Shaping a nanobody against Clostridium ribose 5-phosphate isomerase

A lone phenylalanine stands out among the charged, polar and aliphatic side chains of a mostly helical site on our target, ribose 5-phosphate isomerase from Clostridium. The binder is a 119-residue nanobody. All structures and outcomes here are computed rather than measured, with each effect judged by comparing predicted interfaces.

Target sequence: MYNSNKYENIISAICKVKGITKEELYKILKDKDCKYLMFLLLNKNKCLNIDFINRDFSINSKRIVNNNIRKAQEKLLINKEFREIYFGLQDELDKRCDI

Starting nanobody: EVQLVESGGGLVQPGGSLRLSCAASGRTFSIAIMGWFRQAPGQEREFVALIMWSDGSTDYSDSAKGRFTISRDNAKNTVYLQMNSLKPEDTGVYFCAAVRRGRHSDLYWGQGTQVTVSS

This is the structural model for those sequences.
Amino acid sequence: MYNSNKYENIISAICKVKGITKEELYKILKDKDCKYLMFLLLNKNKCLNIDFINRDFSINSKRIVNNNIRKAQEKLLINKEFREIYFGLQDELDKRCDI
Amino acid sequence: EVQLVESGGGLVQPGGSLRLSCAASGRTFSIAIMGWFRQAPGQEREFVALIMWSDGSTDYSDSAKGRFTISRDNAKNTVYLQMNSLKPEDTGVYFCAAVRRGRHSDLYWGQGTQVTVSS
């Protein structure tokens, strides 16, 4: 069962780190890293809901979502700057440990 | 600070199986990701499989999916790569890699173990 508050908290955290508005994230796909961070965090926190993803990003294919997760995980393993951002965001989410 | 030692490589016929192991030592409690890469002669090192340490979730390259399985033994700080239905194109040096959680997370590599698939 997905928690909509947890989903929205993750979206907000990404926006804060990247310095963009939620509308910019939803309507303008300017940053591949934001998309990758979003999928990684949603997947890790069990908030990967296809209905929310389709609503916000017009992606309704599990294959496309899975491909993005795979590419994001590869980047997480290879790219130091990217993974440090991811770990920082996940640490902040973990401090709210009852979510 | 993290040392990785691979084992289990060798010569195998097409269709055969091998199980690679990678034992981690040193400051292992903060390991966040472990994985396998491979490199054929004259090629770039390519991703094979990974496992996320927090929840055990896994992912695979297209060439590995369905044939290879990554797994872990938390008590031994060890990851395994079970390789089934091996093909000549799987030949190469297989490297273990690890990432520690933290603000200065570096990528650590093992020395590699040779896998040769040949009749």
């Amino acid at each position: 069962m997905y928690n909509s508050n947890k989903y929205e908290n993750i979206i907000s955290a990404i926006c804060k780190v990247k310095g963009i508005t939620k509308e910019e994230l939803y309507k303008i796909l300017k940053d591949k890293d934001c998309k990758y961070l979003m999928f990684l965090l949603l997947n890790k926190n069990k908030c990967l809901n296809i209905d929310f993803i389709n609503r916000d990003f017009s992606i309704n294919s599990k294959r496309i979502v899975n491909n993005n997760i795979r590419k994001a995980q590869e980047k997480l393993l290879i790219n130091k700057e990217f993974r440090e951002i991811y770990f920082g965001l996940q640490d902040e989410l973990d401090k709210r440990c009852d979510i | 600070e993290v040392q990785l030692v691979e084992s289990g490589g060798g010569l195998v016929q097409p269709g055969g199986s091998l199980r690679l192991s990678c034992a981690a030592s040193g400051r292992t409690f903060s390991i966040a990701i472990m994985g396998w890469f491979r490199q054929a002669p004259g090629q770039e090192r390519e991703f094979v499989a990974l496992i996320m340490w927090s929840d055990g979730s896994t992912d695979y390259s297209d060439s590995a999916k369905g044939r290879f399985t990554i797994s872990r033994d938390n008590a031994k700080n060890t990851v395994y790569l079970q390789m089934n239905s091996l093909k000549p194109e799987d030949t190469g040096v297989y490297f273990c890699a690890a990432v520690r959680r933290g603000r200065h997370s570096d990528l650590y590599w093992g020395q590699g173990t040779q896998v040769t698939v040949s009749s």

Numbering is sequential along each chain, with no antibody scheme, and residues belong to the binder unless marked as the target's. Each round mutates the parent sequence, meaning the best design so far.

Round 1 makes S105F in CDR3, where the serine lies against target R83 and F87 and forms a backbone hydrogen bond with that arginine. Is binding tightened or loosened?

Prediction: Seemingly neither, so the parent sequence stays. F105 keeps those contacts and adds target E84, but binder V99 loses target F87. The ring may simply trade one contact for another.

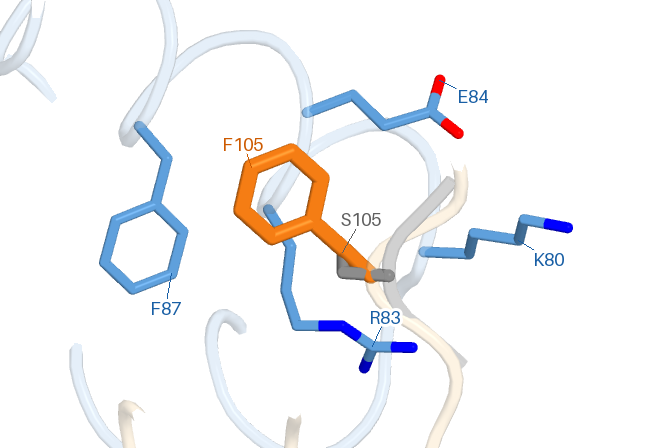
S105F beside target K80, R83, E84 and F87, with the old side chain gray, the new one orange and target residues blue. Throughout, dashed lines are the polar contacts of just the one model drawn; only those that persist from model to model count as bonds in the text.

Round 2 makes G102S at a CDR3 glycine that only grazes target F87. Does this impair binding?

Prediction: No, it improves binding, and G102S is kept. The serine is just as peripheral, while D59 in CDR2 gains a salt bridge with target R70. The local contacts do not explain the gain.

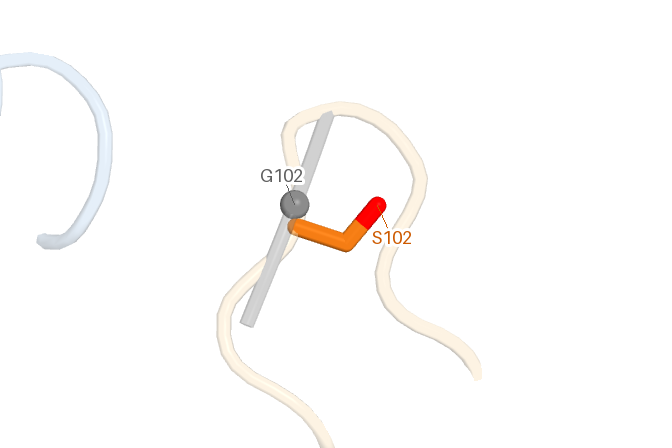
G102S, with no target residue close enough to be drawn.

Round 3 replaces that serine, still at the fringe of target F87, with proline. How does S102P compare with the parent sequence?

Prediction: It probably matches it, and serine stays. Proline has no stable target contact. R101 loses a salt bridge with target D94 and S105 leaves target F87, but K65 is no longer near the like charge of target R70, which may compensate.

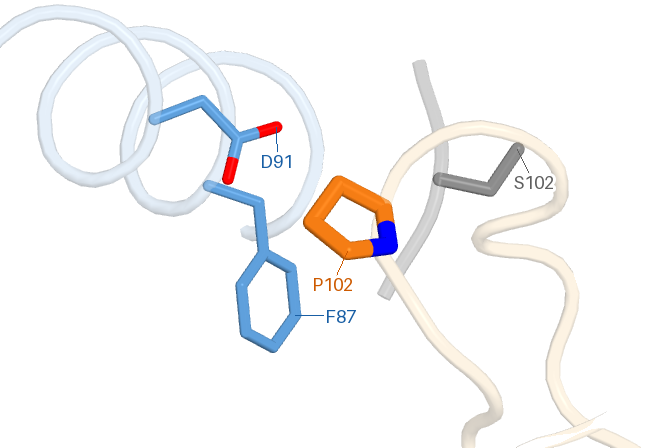
S102P with target F87 and D91.

Round 4 makes L50P/L107A. L50 in CDR2 rests on target Q73, E74 and L77, while L107 in CDR3 skims target L77 and R83. Is this a gain, a loss or neutral for binding?

Prediction: Gain, and both mutations carry forward. P50 retains only target Q73, which binder I33 now reaches too, and A107 remains marginal. S57 loses its hydrogen bond to target Q73. D59 loses its salt bridge with target R70 but escapes the like charge of target E74. Smaller side chains may let the surfaces settle differently, though neither mutation is tested alone.

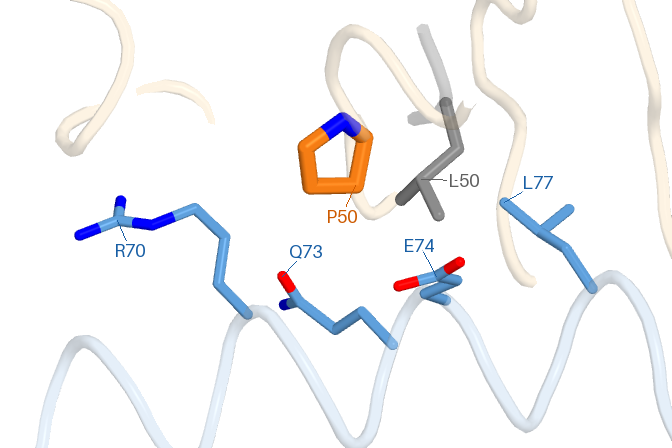
L50P with target R70, Q73, E74 and L77.

Round 5 makes I33L/P50L. I33 in CDR1 covers target Q73, L76 and L77, and P50 shares the glutamine. Can you order this variant without worrying about losing binding?

Prediction: No, binding likely drops, so the parent sequence stands. L50 regains target E74 and L77, while L33 holds the two target leucines but misses Q73. Bulk at position 50 may hinder the fit at 33, although the two effects cannot be separated.

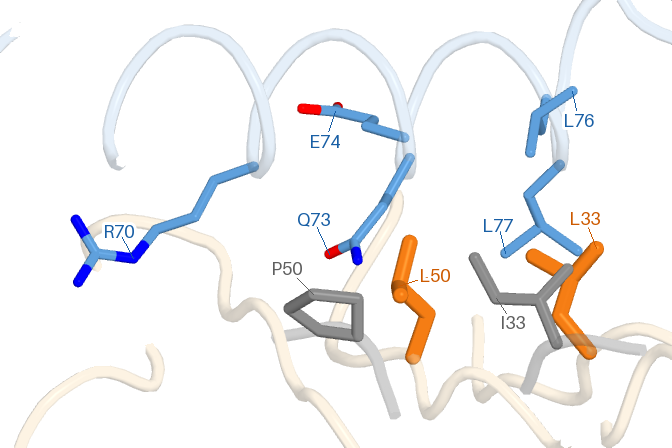
I33L/P50L with target R70, Q73, E74, L76 and L77.

Round 6 makes M34L/A97Y/A98D/R103K. M34 in CDR1 and the two CDR3 alanines hardly reach target L77, and R103 brushes target E84. What is the likely effect?

Prediction: Likely a large loss in binding, and the variant is dropped. No reliable bound arrangement emerges, so there are no contacts to read. A ring and a charge replacing alanines at the base of CDR3 could disturb the nanobody's own packing.

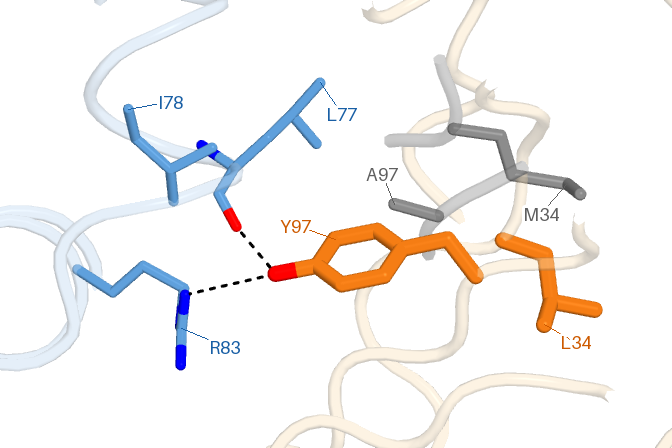
A97Y and M34L with target L77, I78 and R83.

Round 7 makes I33T/M52F/A107L. I33 spans target Q73, L76 and L77, M52 in CDR2 meets target Q73, and A107 lies at the edge of target L77 and R83. Is binding tightened or loosened?

Prediction: Loosened, by the look of it, and nothing is kept. F52 still meets target Q73, but T33 does not. L107 settles on target L77, D55 pairs with target K44, and R101 reaches target Q90. These additions may fail to offset a smaller, more polar residue against the target leucines.

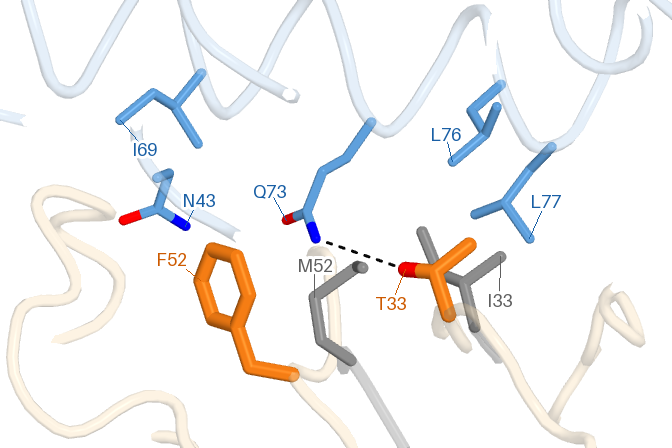
I33T and M52F with target N43, I69, Q73, L76 and L77.

Round 8 makes M52R/H104R/S105G. M52 leans on target Q73, H104 in CDR3 grazes target K80 and E84, and S105 sits against target R83 and F87. Do these mutations impair binding?

Prediction: No, binding is left about intact, and the parent sequence is unchanged. R52 only skims target N43 and K44. R104 gains a backbone hydrogen bond to target K80, and G105 keeps just the one to target R83. R103, A107 and framework W109 pick up target G88, R83 and I78 respectively, while D106 loses its salt bridge with target K80. The changes seem to cancel.

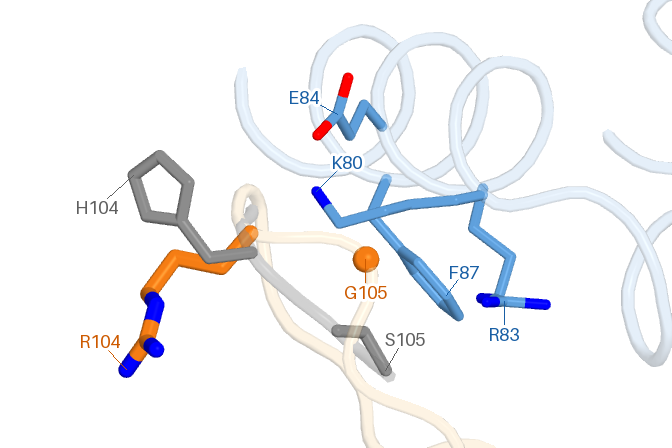
S105G and H104R with target K80, R83, E84 and F87.

Round 9 makes S102L/A107Y. Both CDR3 residues touch lightly, S102 at target F87 and A107 at target L77 and R83. How does this variant compare with the parent sequence?

Prediction: It probably underperforms by a wide margin, and is discarded. The nanobody cannot be placed on the target with confidence. Tyrosine may be too large for position 107, but the leucine could also contribute.

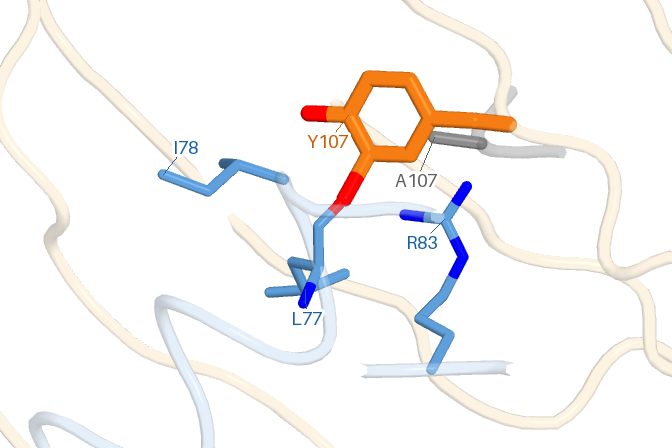
A107Y with target L77, I78 and R83.

Round 10 makes S54E/H104R/S105G. S54 in CDR2 scarcely reaches target K44, H104 brushes target K80 and E84, and S105 lies on target R83 and F87. Gain, loss or neutral?

Prediction: Gain, and all three join the parent sequence. E54 forms a salt bridge with target K44, and D59 recovers its own with target R70. As in round 8, R104 and G105 make backbone hydrogen bonds to target K80 and R83, W109 meets target I78, and D106 loses its bridge. The two rounds differ only in having S54E or M52R, which suggests that an acid facing the target lysine helps in this setting.

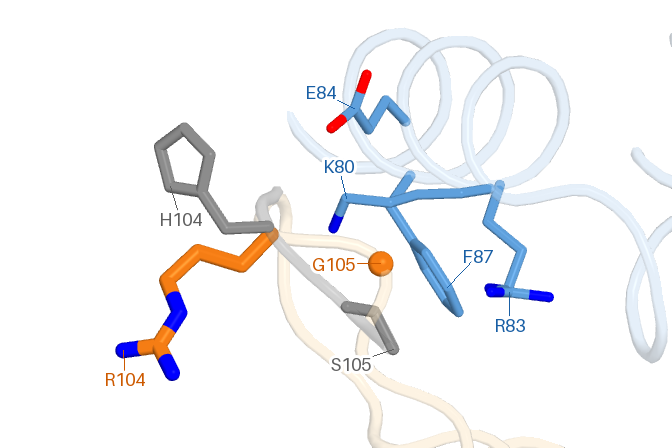
S105G and H104R beside target K80, R83, E84 and F87.

Round 11 makes R104K/A107D. R104 has the backbone hydrogen bond to target K80, and A107 only borders target L77 and R83. Can you order this one without risking binding?

Prediction: No, binding likely drops, and neither mutation is kept. K104 preserves the hydrogen bond, D107 lies against target R83 in a salt bridge, and R101 adds target Q90. However, framework F47 loses target R70 and W109 loses target I78. A charge beside the hydrophobic patch may cost more than its salt bridge returns.

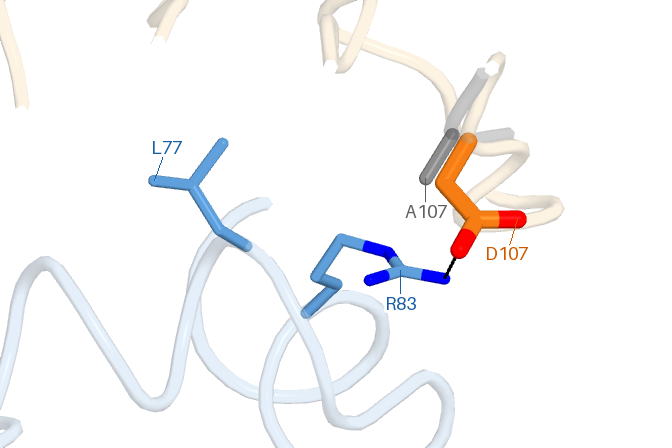
A107D with target L77 and R83.

Round 12 makes P50L/M52F/G105S. P50 and M52 both rest on target Q73, and G105 has the backbone hydrogen bond to target R83. What is the likely effect?

Prediction: Likely a large loss in binding, so the parent sequence stays. L50 keeps target Q73, F52 shifts to target L76, S105 adds packing on target R83, and D106 pairs with target K80 again. Meanwhile I33 loses target Q73, F47 loses target R70, and D55 loses a salt bridge with target K46. Two bulkier CDR2 residues may unseat their neighbors.

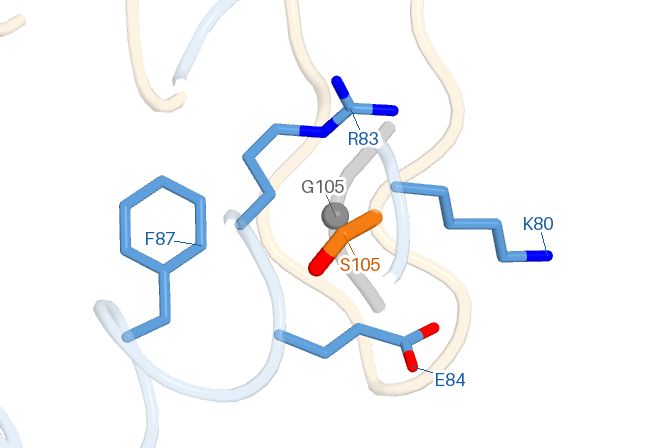
G105S with target K80, R83, E84 and F87.

Round 13 makes S30G/A32V/I33L/M52R. In CDR1, S30 has no lasting contact, A32 touches target F87, and I33 spans target Q73, L76 and L77. M52 also meets target Q73. Is binding tightened or loosened?

Prediction: Tightened, by the look of it, and all four carry forward. G30 stays free, V32 keeps target F87, L33 holds all three partners, and P50 adds target R70. Yet R52 sits near the like charge of target K46, which loses its bridge with D55. Better hydrophobic fit may outweigh that cost, though no single mutation can be credited. Unlike in round 5, L33 is paired with proline at 50.

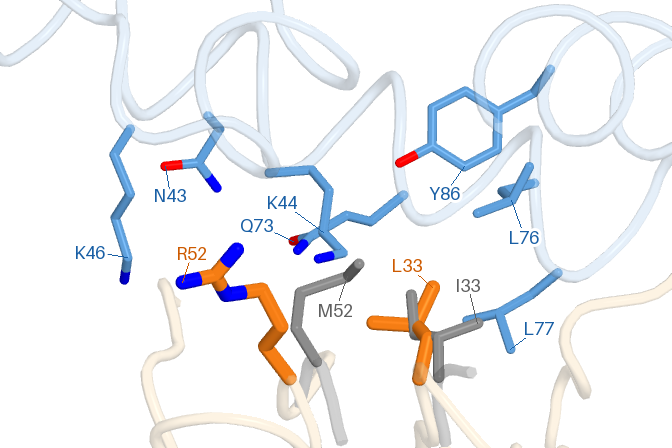
I33L and M52R with target residues including K44, K46, Q73, L76 and L77.

Round 14 makes L33P alone, replacing the leucine that covers target Q73, L76 and L77. Does it impair binding?

Prediction: Yes, severely, and leucine stays. P33 retains the target leucines but not Q73. Although W53 gains target L76, V32 loses target F87 and P50 loses target R70 and Q73. Proline's short reach and constrained backbone probably disturb the surrounding fit.

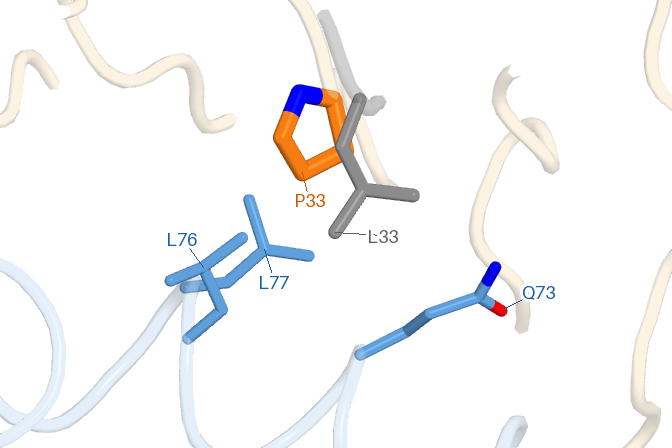
L33P with target Q73, L76 and L77.

Round 15 makes A97S at the base of CDR3, where alanine just skims target L77. How does it compare with the parent sequence?

Prediction: It probably matches it, and is not adopted. Serine touches just as lightly, and no other contacts change. It is presumably small enough to fit the same space.

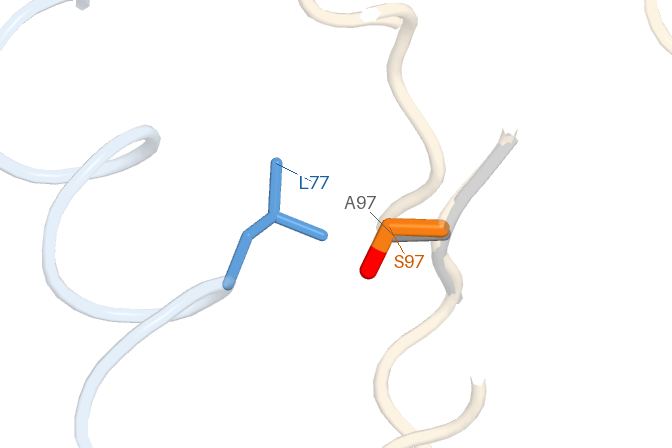
A97S with target L77.

Round 16 makes L33F/D59E/R101H/D106E. L33 covers target Q73, L76 and L77, and D59 pairs with target R70. R101 lies on target F87 and bridges to target D91 and D94, while D106 grazes target R83. Gain, loss or neutral?

Prediction: Loss, and the variant is set aside. F33 misses target L77. E59 touches target N66 and R70 without a salt bridge, and P50 loses that arginine. H101 keeps target F87 but trades two salt bridges for a hydrogen bond to target D91, and E106 stays marginal. Weaker charge pairing and poorer packing may both contribute.

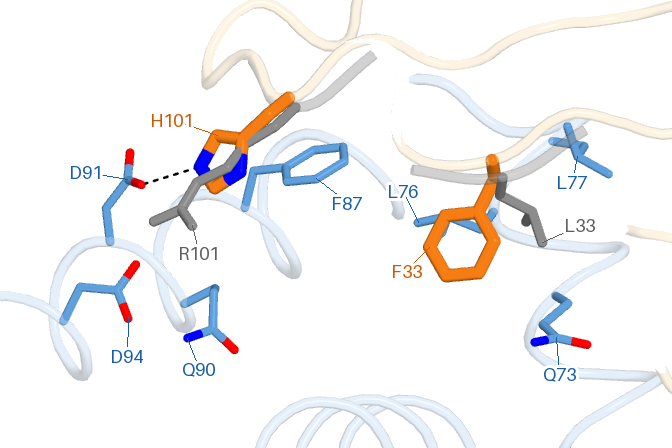
R101H and L33F with target Q73, L76, L77, F87, Q90, D91 and D94.

The best design is the one from round 13, carrying S30G/A32V/I33L/L50P/M52R/S54E/G102S/H104R/S105G/L107A. It is predicted to bind far better than the start, with moderate confidence in the modelled interface.

Final nanobody: EVQLVESGGGLVQPGGSLRLSCAASGRTFGIVLMGWFRQAPGQEREFVAPIRWEDGSTDYSDSAKGRFTISRDNAKNTVYLQMNSLKPEDTGVYFCAAVRRSRRGDAYWGQGTQVTVSS

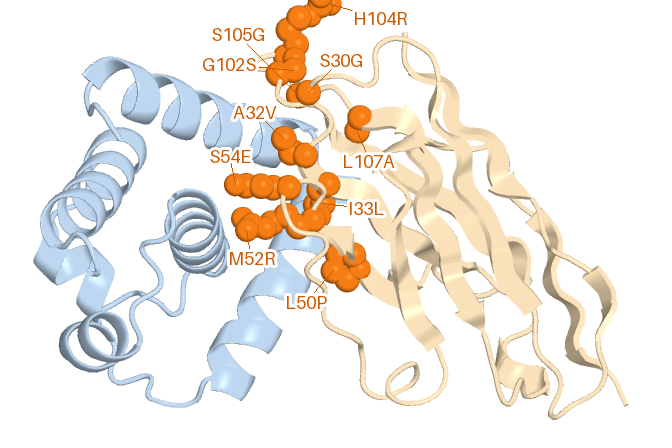
The final complex, with the target pale blue, the binder pale orange and side chains that differ from the start as orange spheres.

What does this target want from a binder? The predictions favor a hydrophobic center, with framework F37, F47 and W109 around target L77 and I78, and V32 and V99 on target F87. They favor leucine or isoleucine at 33, reaching target Q73, L76 and L77 together, with compact proline at 50. Around that center they favor complementary charges: E54 for target K44, D59 for target R70, and R101 for target D91 and D94. In CDR3 they prefer serine to glycine at 102, and the best design has backbone hydrogen bonds from 104 and 105 to target K80 and R83, with a small alanine at 107.

The clearest thing to avoid is proline at 33. Other warnings come only from combined mutations: threonine or phenylalanine at 33, leucine at 50, phenylalanine at 52, bulk or charge at 97, 98 and 107, and swaps that give up the salt bridges at 59 and 101.